Nanobody design against a transport-associated OB domain

The target, a transport-associated OB type 2 domain-containing protein: MFLPGERRGDELRTLLGAGTARAGDSGDGPVDVLLRPDDVTLAADGDTNAAVEWSRYEGGTRLYAARLDDGPLLKVRTNHETHLAPGERVSARITAGHPLAAFPRESA

The starting nanobody: EVQLQASGGGLVQAGGSLRLSCAASRSISTFFFMGWYRQAPGKQRELVASIERDGSTYYPDSVKGRFAISRDNAENTVYLQMNSLKPEDTAVYYCNTLLGNGNEFWGQGTQVTVSS

The site combines target strand residues, including Pro4, Gly5, Glu6, Arg8, Arg13 and Pro30, with loop residues such as Leu15, Asp28, Asp70 and Arg105. It offers nonpolar patches among charges of both signs. Nothing here comes from an assay: every structure and every effect on binding is a model's prediction.

Numbering runs sequentially along each chain, without an antibody scheme. Substitutions are always in the nanobody, and each design is built on and compared with the best so far, the incumbent.

1. We begin with Phe32 to Leu in CDR1, plus Gly100 to Thr and Gly102 to Phe in CDR3. Phe32 rests on target Thr14 and Leu15, Gly100 grazes the surface, and the Gly102 backbone hydrogen-bonds to target Arg105. The result is a predicted loss. Phe102 finds a nonpolar patch around target Pro4, but the backbone bond disappears, Leu32 keeps only target Leu15, and Thr100 adds little. The new packing apparently cannot repay what is lost.

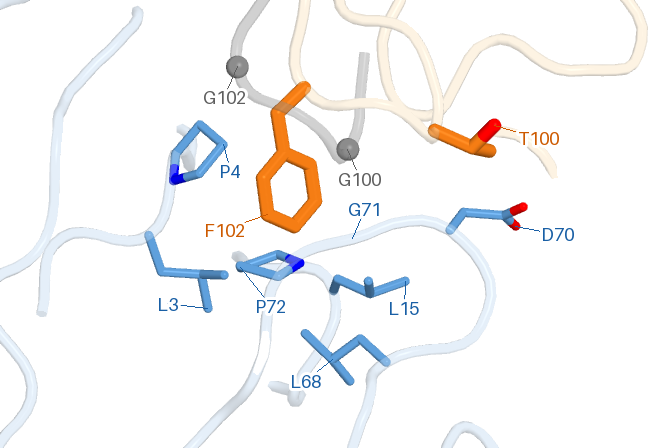
Gly102 to Phe and Gly100 to Thr near target Pro4, Leu15 and Asp70, with old side chains gray, new ones orange and target residues blue. Throughout, dashed lines are the polar contacts of just the one model drawn; the description keeps to bonds found in a majority of the models.

2. Next come Tyr58 to Asn, in CDR2, and Gly100 to Ala. The tyrosine lies against target Arg8 and Asp28, hydrogen-bonding to the latter. By the model, this design is much less likely to bind. No reliable pose emerges, so contacts cannot tell us why. The starting nanobody stays.

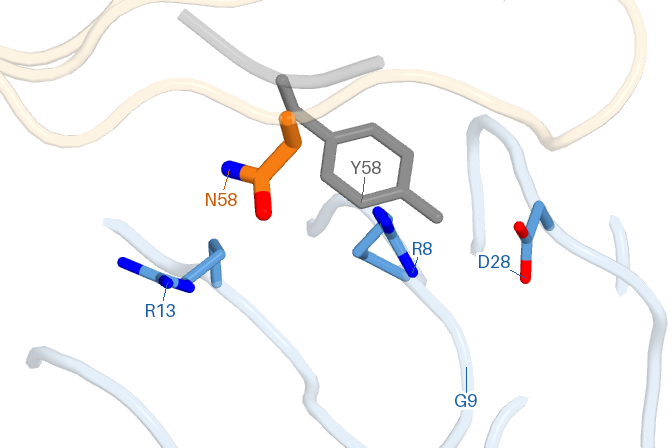
Tyr58 to Asn beside target Arg8, Arg13 and Asp28.

3. Arg53 to Tyr in CDR2 accompanies Glu104 to Trp in CDR3. Arg53 forms a salt bridge with target Asp70, while Glu104 forms one with target Arg105 and touches Pro30. We get a predicted loss. Tyr53 finds no stable partner, and Trp104 lies on target Pro30 and Arg105. Aromatic bulk seems a poor trade for at least one of these charge pairs.

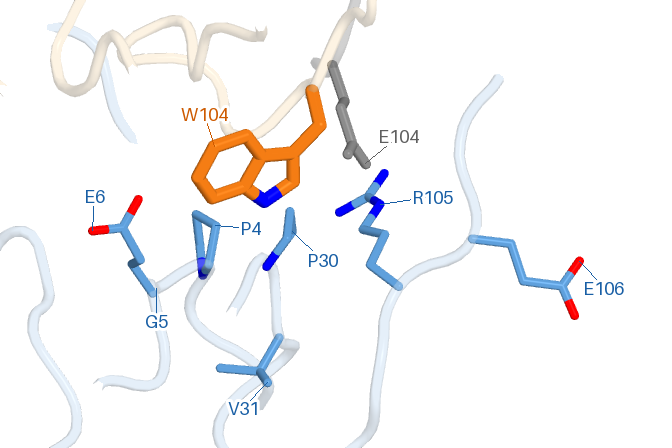
Glu104 to Trp near target Pro30 and Arg105.

4. Now take Phe33 to Trp, Tyr58 to Phe and Leu99 to Val. In CDR1, Phe33 covers target Gly5, Glu6 and Arg13; Tyr58 bonds to target Asp28; Leu99, in CDR3, just brushes target Pro4. The predicted loss is large, and the model cannot place the nanobody with confidence. Crowding at 33 or the missing hydroxyl at 58 could contribute.

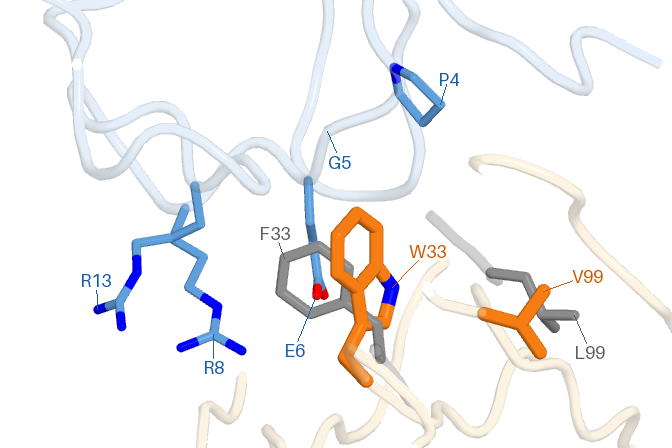
Phe33 to Trp and Leu99 to Val near target Pro4, Glu6 and Arg13.

5. Two CDR3 neighbors change, Leu98 to Pro and Leu99 to Ile. Leu98 sits against target Pro4, Gly5 and Arg105, while Leu99 is marginal. This design is less likely to bind, by the model. Pro98 makes only a backbone hydrogen bond to target Arg105, and Ile99 reaches target Gly5 and Arg13, which the binder's Phe33 gives up. Proline may reshape the loop, redistributing contacts unprofitably.

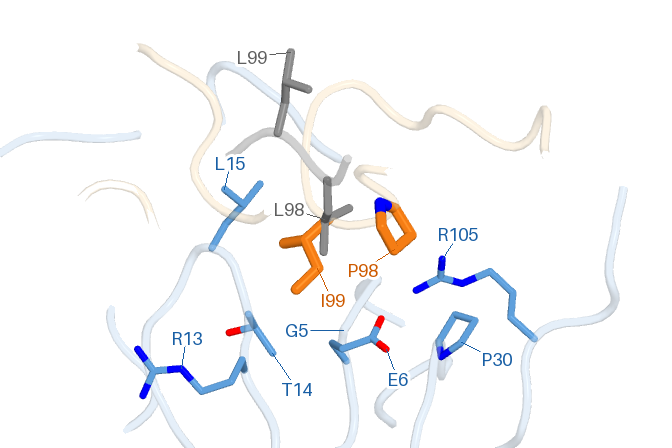
Leu98 to Pro and Leu99 to Ile near target Gly5, Arg13 and Arg105, with the old binder overlaid on the new pose.

6. Further along CDR3 are Asn101 to Gln and Asn103 to Asp. Asn101 bonds backbone to backbone with target Asp70, and Asn103 hardly meets target Arg105. A large predicted loss follows. With no trustworthy pose, these modest chemical changes leave the result unexplained.

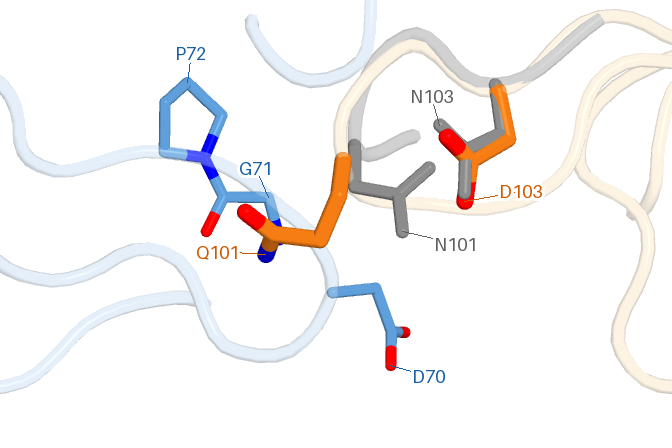
Asn101 to Gln and Asn103 to Asp, overlaid on the incumbent's pose, with target Asp70, Gly71 and Pro72.

7. Asn96 to Arg and Gly100 to Phe enlarge two CDR3 residues. Asn96 skims target Pro30, and Gly100 skims the patch around target Leu15 and Asp70. The model makes binding much less likely and settles on no pose. Lightly touching positions may still lack room for big side chains.

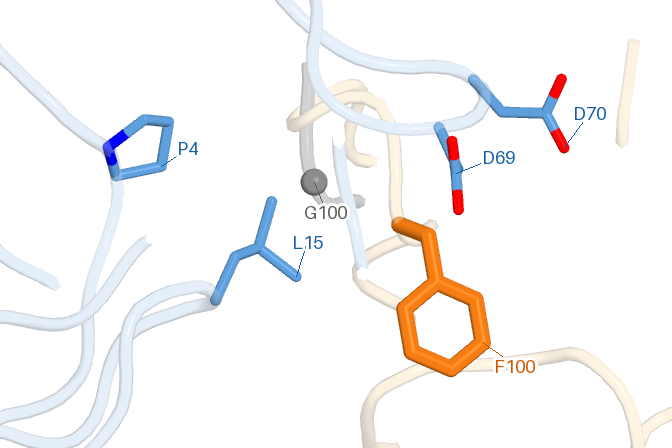
Gly100 to Phe near target Pro4, Leu15 and Asp70.

8. This design combines Phe32 to Leu, Phe33 to Tyr and Tyr58 to Arg. Together, the old rings cover target Gly5, Glu6, Arg8, Arg13, Thr14, Leu15 and Asp28. Here the predicted loss is large, with no dependable pose. Arg58 might be repelled by target Arg8, though the CDR1 changes could matter as much.

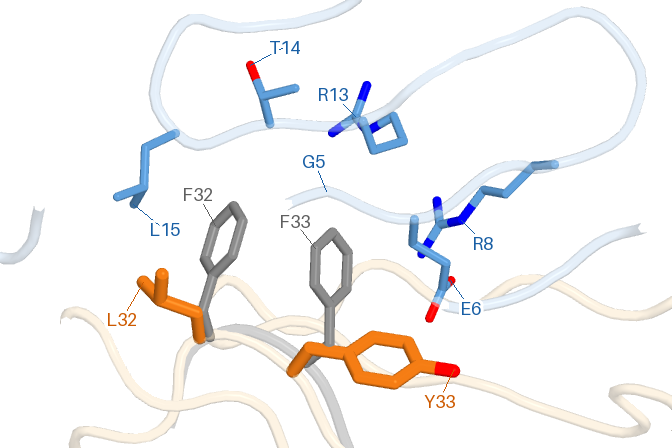
Phe33 to Tyr and Phe32 to Leu near target Glu6, Arg13 and Leu15, overlaid on the incumbent's pose.

9. Phe32 to Asp is paired with Tyr58 to Phe, altering the contacts with target Thr14 and Leu15 and with target Arg8 and Asp28, respectively. Binding is far less likely, by the model, and the placement is uncertain. A carboxylate is probably a poor neighbor for target Leu15, and Phe58 has no hydroxyl to offer.

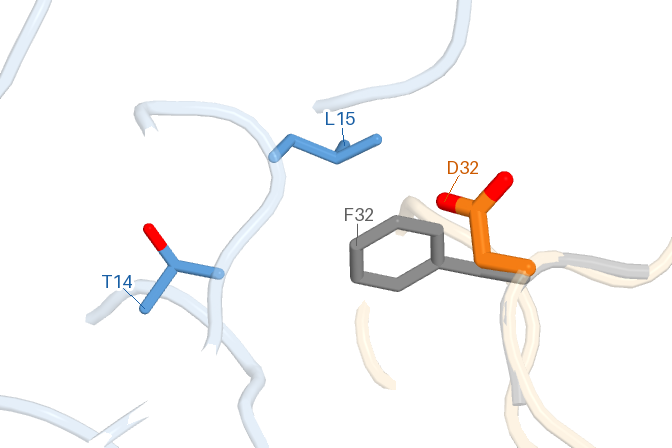
Phe32 to Asp beside target Thr14 and Leu15, overlaid on the incumbent's pose.

10. Consider Ser50 to Asp, Tyr58 to Thr and Leu98 to Ile. Ser50, in CDR2, hydrogen-bonds to target Glu6, Tyr58 bonds to target Asp28, and Leu98 touches target Pro4, Gly5 and Arg105. They bring a large predicted loss and no credible pose. One plausible cause is that Asp50 would face another negative charge in target Glu6.

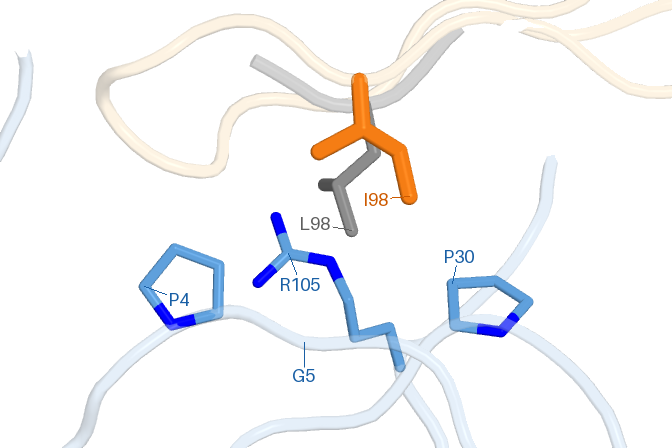
Leu98 to Ile near target Pro4, Gly5 and Arg105, overlaid on the incumbent's pose.

11. We turn to Glu52 to Leu, in CDR2, and Asn101 to Thr. Glu52 forms salt bridges with target Arg8 and Arg13, and Asn101 has its backbone bond to target Asp70. This is a large predicted gain, and both substitutions carry into a new incumbent. Leu52 nestles against target Glu6, Arg8 and Arg13, while Thr101 meets target Gly71. CDR1 adjusts too: Thr30 reaches target Asp70, and Phe32 adds target Pro4 and Gly5, while Phe33 releases target Gly5 and Arg13. Leucine may suit the carbon stems of those charged side chains and avoid repulsion from target Glu6, but we cannot separate its share from threonine's.

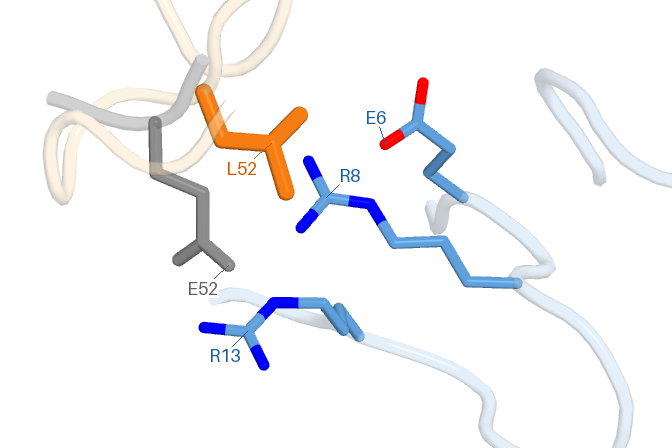
Glu52 to Leu among target Glu6, Arg8 and Arg13.

12. The same positions change again, Leu52 to His and Thr101 to Ile, at the contacts with target Glu6, Arg8 and Arg13 and with target Gly71. The model predicts a large loss and offers no firm pose. A polar ring may fit poorly at 52, or isoleucine may be too bulky at 101.

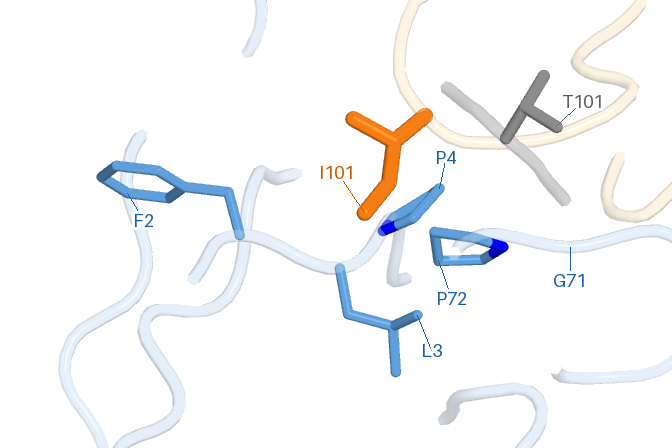
Thr101 to Ile near target Pro4, Gly71 and Pro72, overlaid on the incumbent's pose.

13. Arg53 to Ile joins Tyr58 to Asn and Gly100 to Ala. In this incumbent, Arg53 leans on target Leu15, Tyr58 still engages target Arg8 and Asp28, and Gly100 makes glancing contact. The design is more likely to bind, by the model, and becomes the incumbent with all three substitutions. Ile53 gives target Leu15 a nonpolar partner, which plausibly helps. Asn58 keeps the contact with target Arg8 and the bond to Asp28, and Ala100 remains peripheral. That same pair fared badly in design 2, so its effect appears to depend on the surrounding sequence.

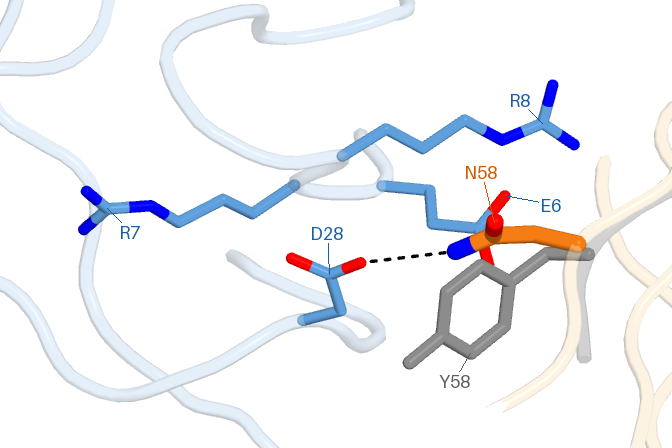
Tyr58 to Asn beside target Arg8 and Asp28.

14. Gly102 to Trp and Glu104 to Asn both concern target Arg105, which the glycine holds by a backbone hydrogen bond and the glutamate by a salt bridge. The outcome is a large predicted loss. Trp102 keeps the backbone bond, spreads over target Phe2, Leu3, Pro4 and Pro72, and bonds to target Asp32, but Asn104 scarcely touches anything. The lost charge pair, or strain from replacing glycine, may outweigh the added contact.

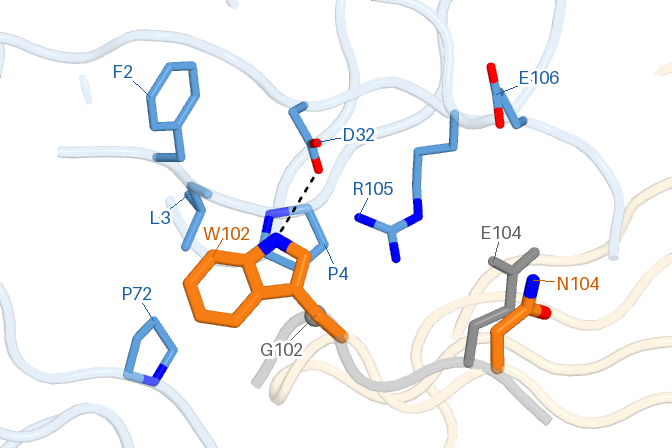
Gly102 to Trp and Glu104 to Asn near target Phe2, Pro4, Asp32 and Arg105.

15. Now we have Leu52 to Tyr and Thr101 to Ser. The leucine sits among target Glu6, Arg8 and Arg13, and the threonine against target Gly71. By the model, binding becomes much less likely, with no convincing pose. As in design 12, a ring may not fit at 52, or 101 may need threonine's particular shape.

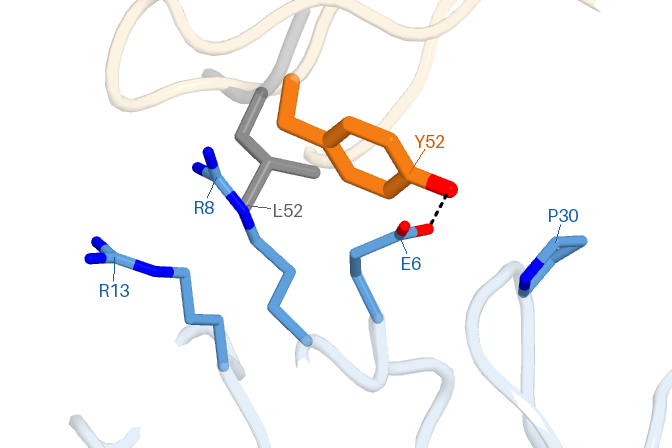
Leu52 to Tyr among target Glu6, Arg8 and Arg13.

16. Phe33 to Leu comes with Gly102 to Lys. Phe33 now rests on target Glu6 and Pro30, and Gly102 bonds to target Arg105. We see a large predicted loss. Leu33 retains only target Pro30, while Lys102 keeps the backbone bond and touches target Pro4. CDR2 also loosens, Leu52 leaving target Arg8 and Asn58 losing its bond to target Asp28. The ring may help seat CDR2, and lysine brings a like charge near target Arg105.

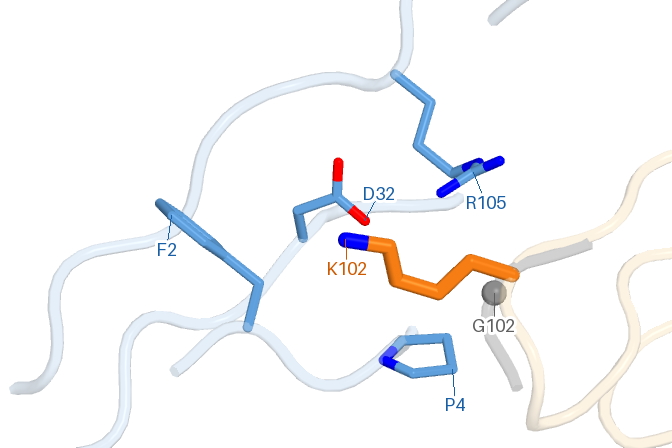
Gly102 to Lys near target Pro4, Asp32 and Arg105.

17. Asn58 to Tyr and Ala100 to Gly restore two starting residues. Asn58 engages target Arg8 and Asp28, and Ala100 only grazes the target. The model sees essentially no change, so the incumbent stays. Tyr58 makes the same hydrogen bond to target Asp28, and Gly100 remains peripheral. Since this design differs from design 11 only by Ile53, that substitution probably explains the predicted gain in design 13.

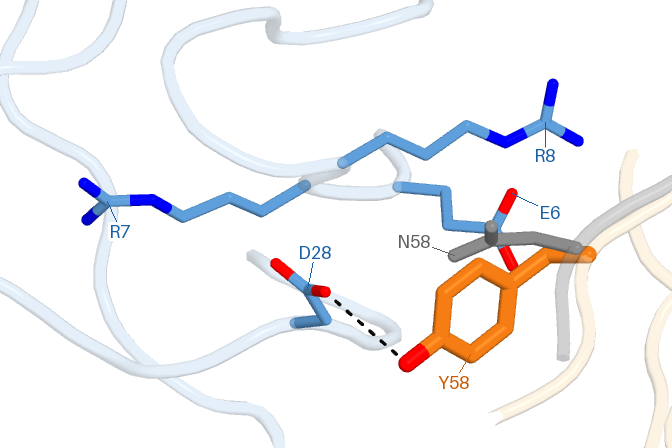
Asn58 to Tyr beside target Arg8 and Asp28.

18. Here the substitutions are Ser56 to Phe, Asn58 to Arg and Gly102 to Asp. Ser56, in CDR2, hydrogen-bonds to target Arg8 and Arg13, Asn58 to target Asp28, and Gly102 to target Arg105. The predicted loss is large, and the pose is unresolved. Phenylalanine cannot make serine's side-chain bonds, and Arg58 would again lie near target Arg8, but no single cause is isolated.

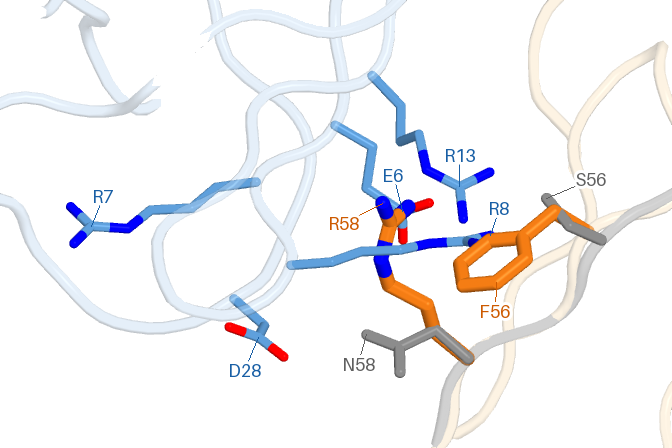
Asn58 to Arg and Ser56 to Phe near target Arg8, Arg13 and Asp28, overlaid on the incumbent's pose.

The best overall is design 13, carrying Leu52, Ile53, Asn58, Ala100 and Thr101. Its modelled interface is confident, and it shows a large predicted gain over the start.

Its sequence: EVQLQASGGGLVQAGGSLRLSCAASRSISTFFFMGWYRQAPGKQRELVASILIDGSTNYPDSVKGRFAISRDNAENTVYLQMNSLKPEDTAVYYCNTLLATGNEFWGQGTQVTVSS

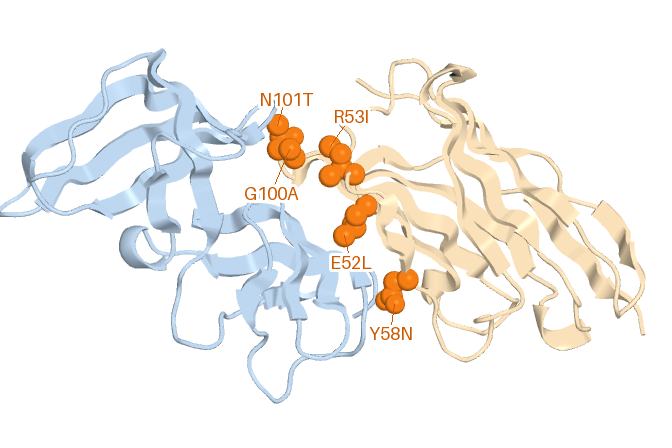
The whole final complex, with the target pale blue, the binder pale orange and side chains that differ from the start as orange spheres.

So what does this target want? The predictions favor aliphatic side chains in the binder's CDR2: Leu52 against target Glu6, Arg8 and Arg13, supported only in combination with Thr101, and Ile53 against target Leu15. Around them they favor polar partners: Ser50 for target Glu6, Asp54 for target Arg13, Ser56 for both target arginines, and Asn or Tyr at 58 to bond with target Asp28.

In CDR1, the favored design keeps Phe32 over target Pro4, Gly5, Thr14 and Leu15, and Phe33 over target Glu6 and Pro30. In CDR3, it has Leu98 on target Pro4, Gly or Ala at 100, Thr101 on target Gly71, and Gly102 and Glu104 holding target Arg105.

The predictions argue against rings at 52, arginine at 58, acids at 32 or 50, bulk at 100, and replacing Phe33, Gly102 or Glu104. Those warnings all come from combined substitutions, so each is provisional. On this surface, the model seems to reward compact packing with the polar anchors intact more than it rewards added contact.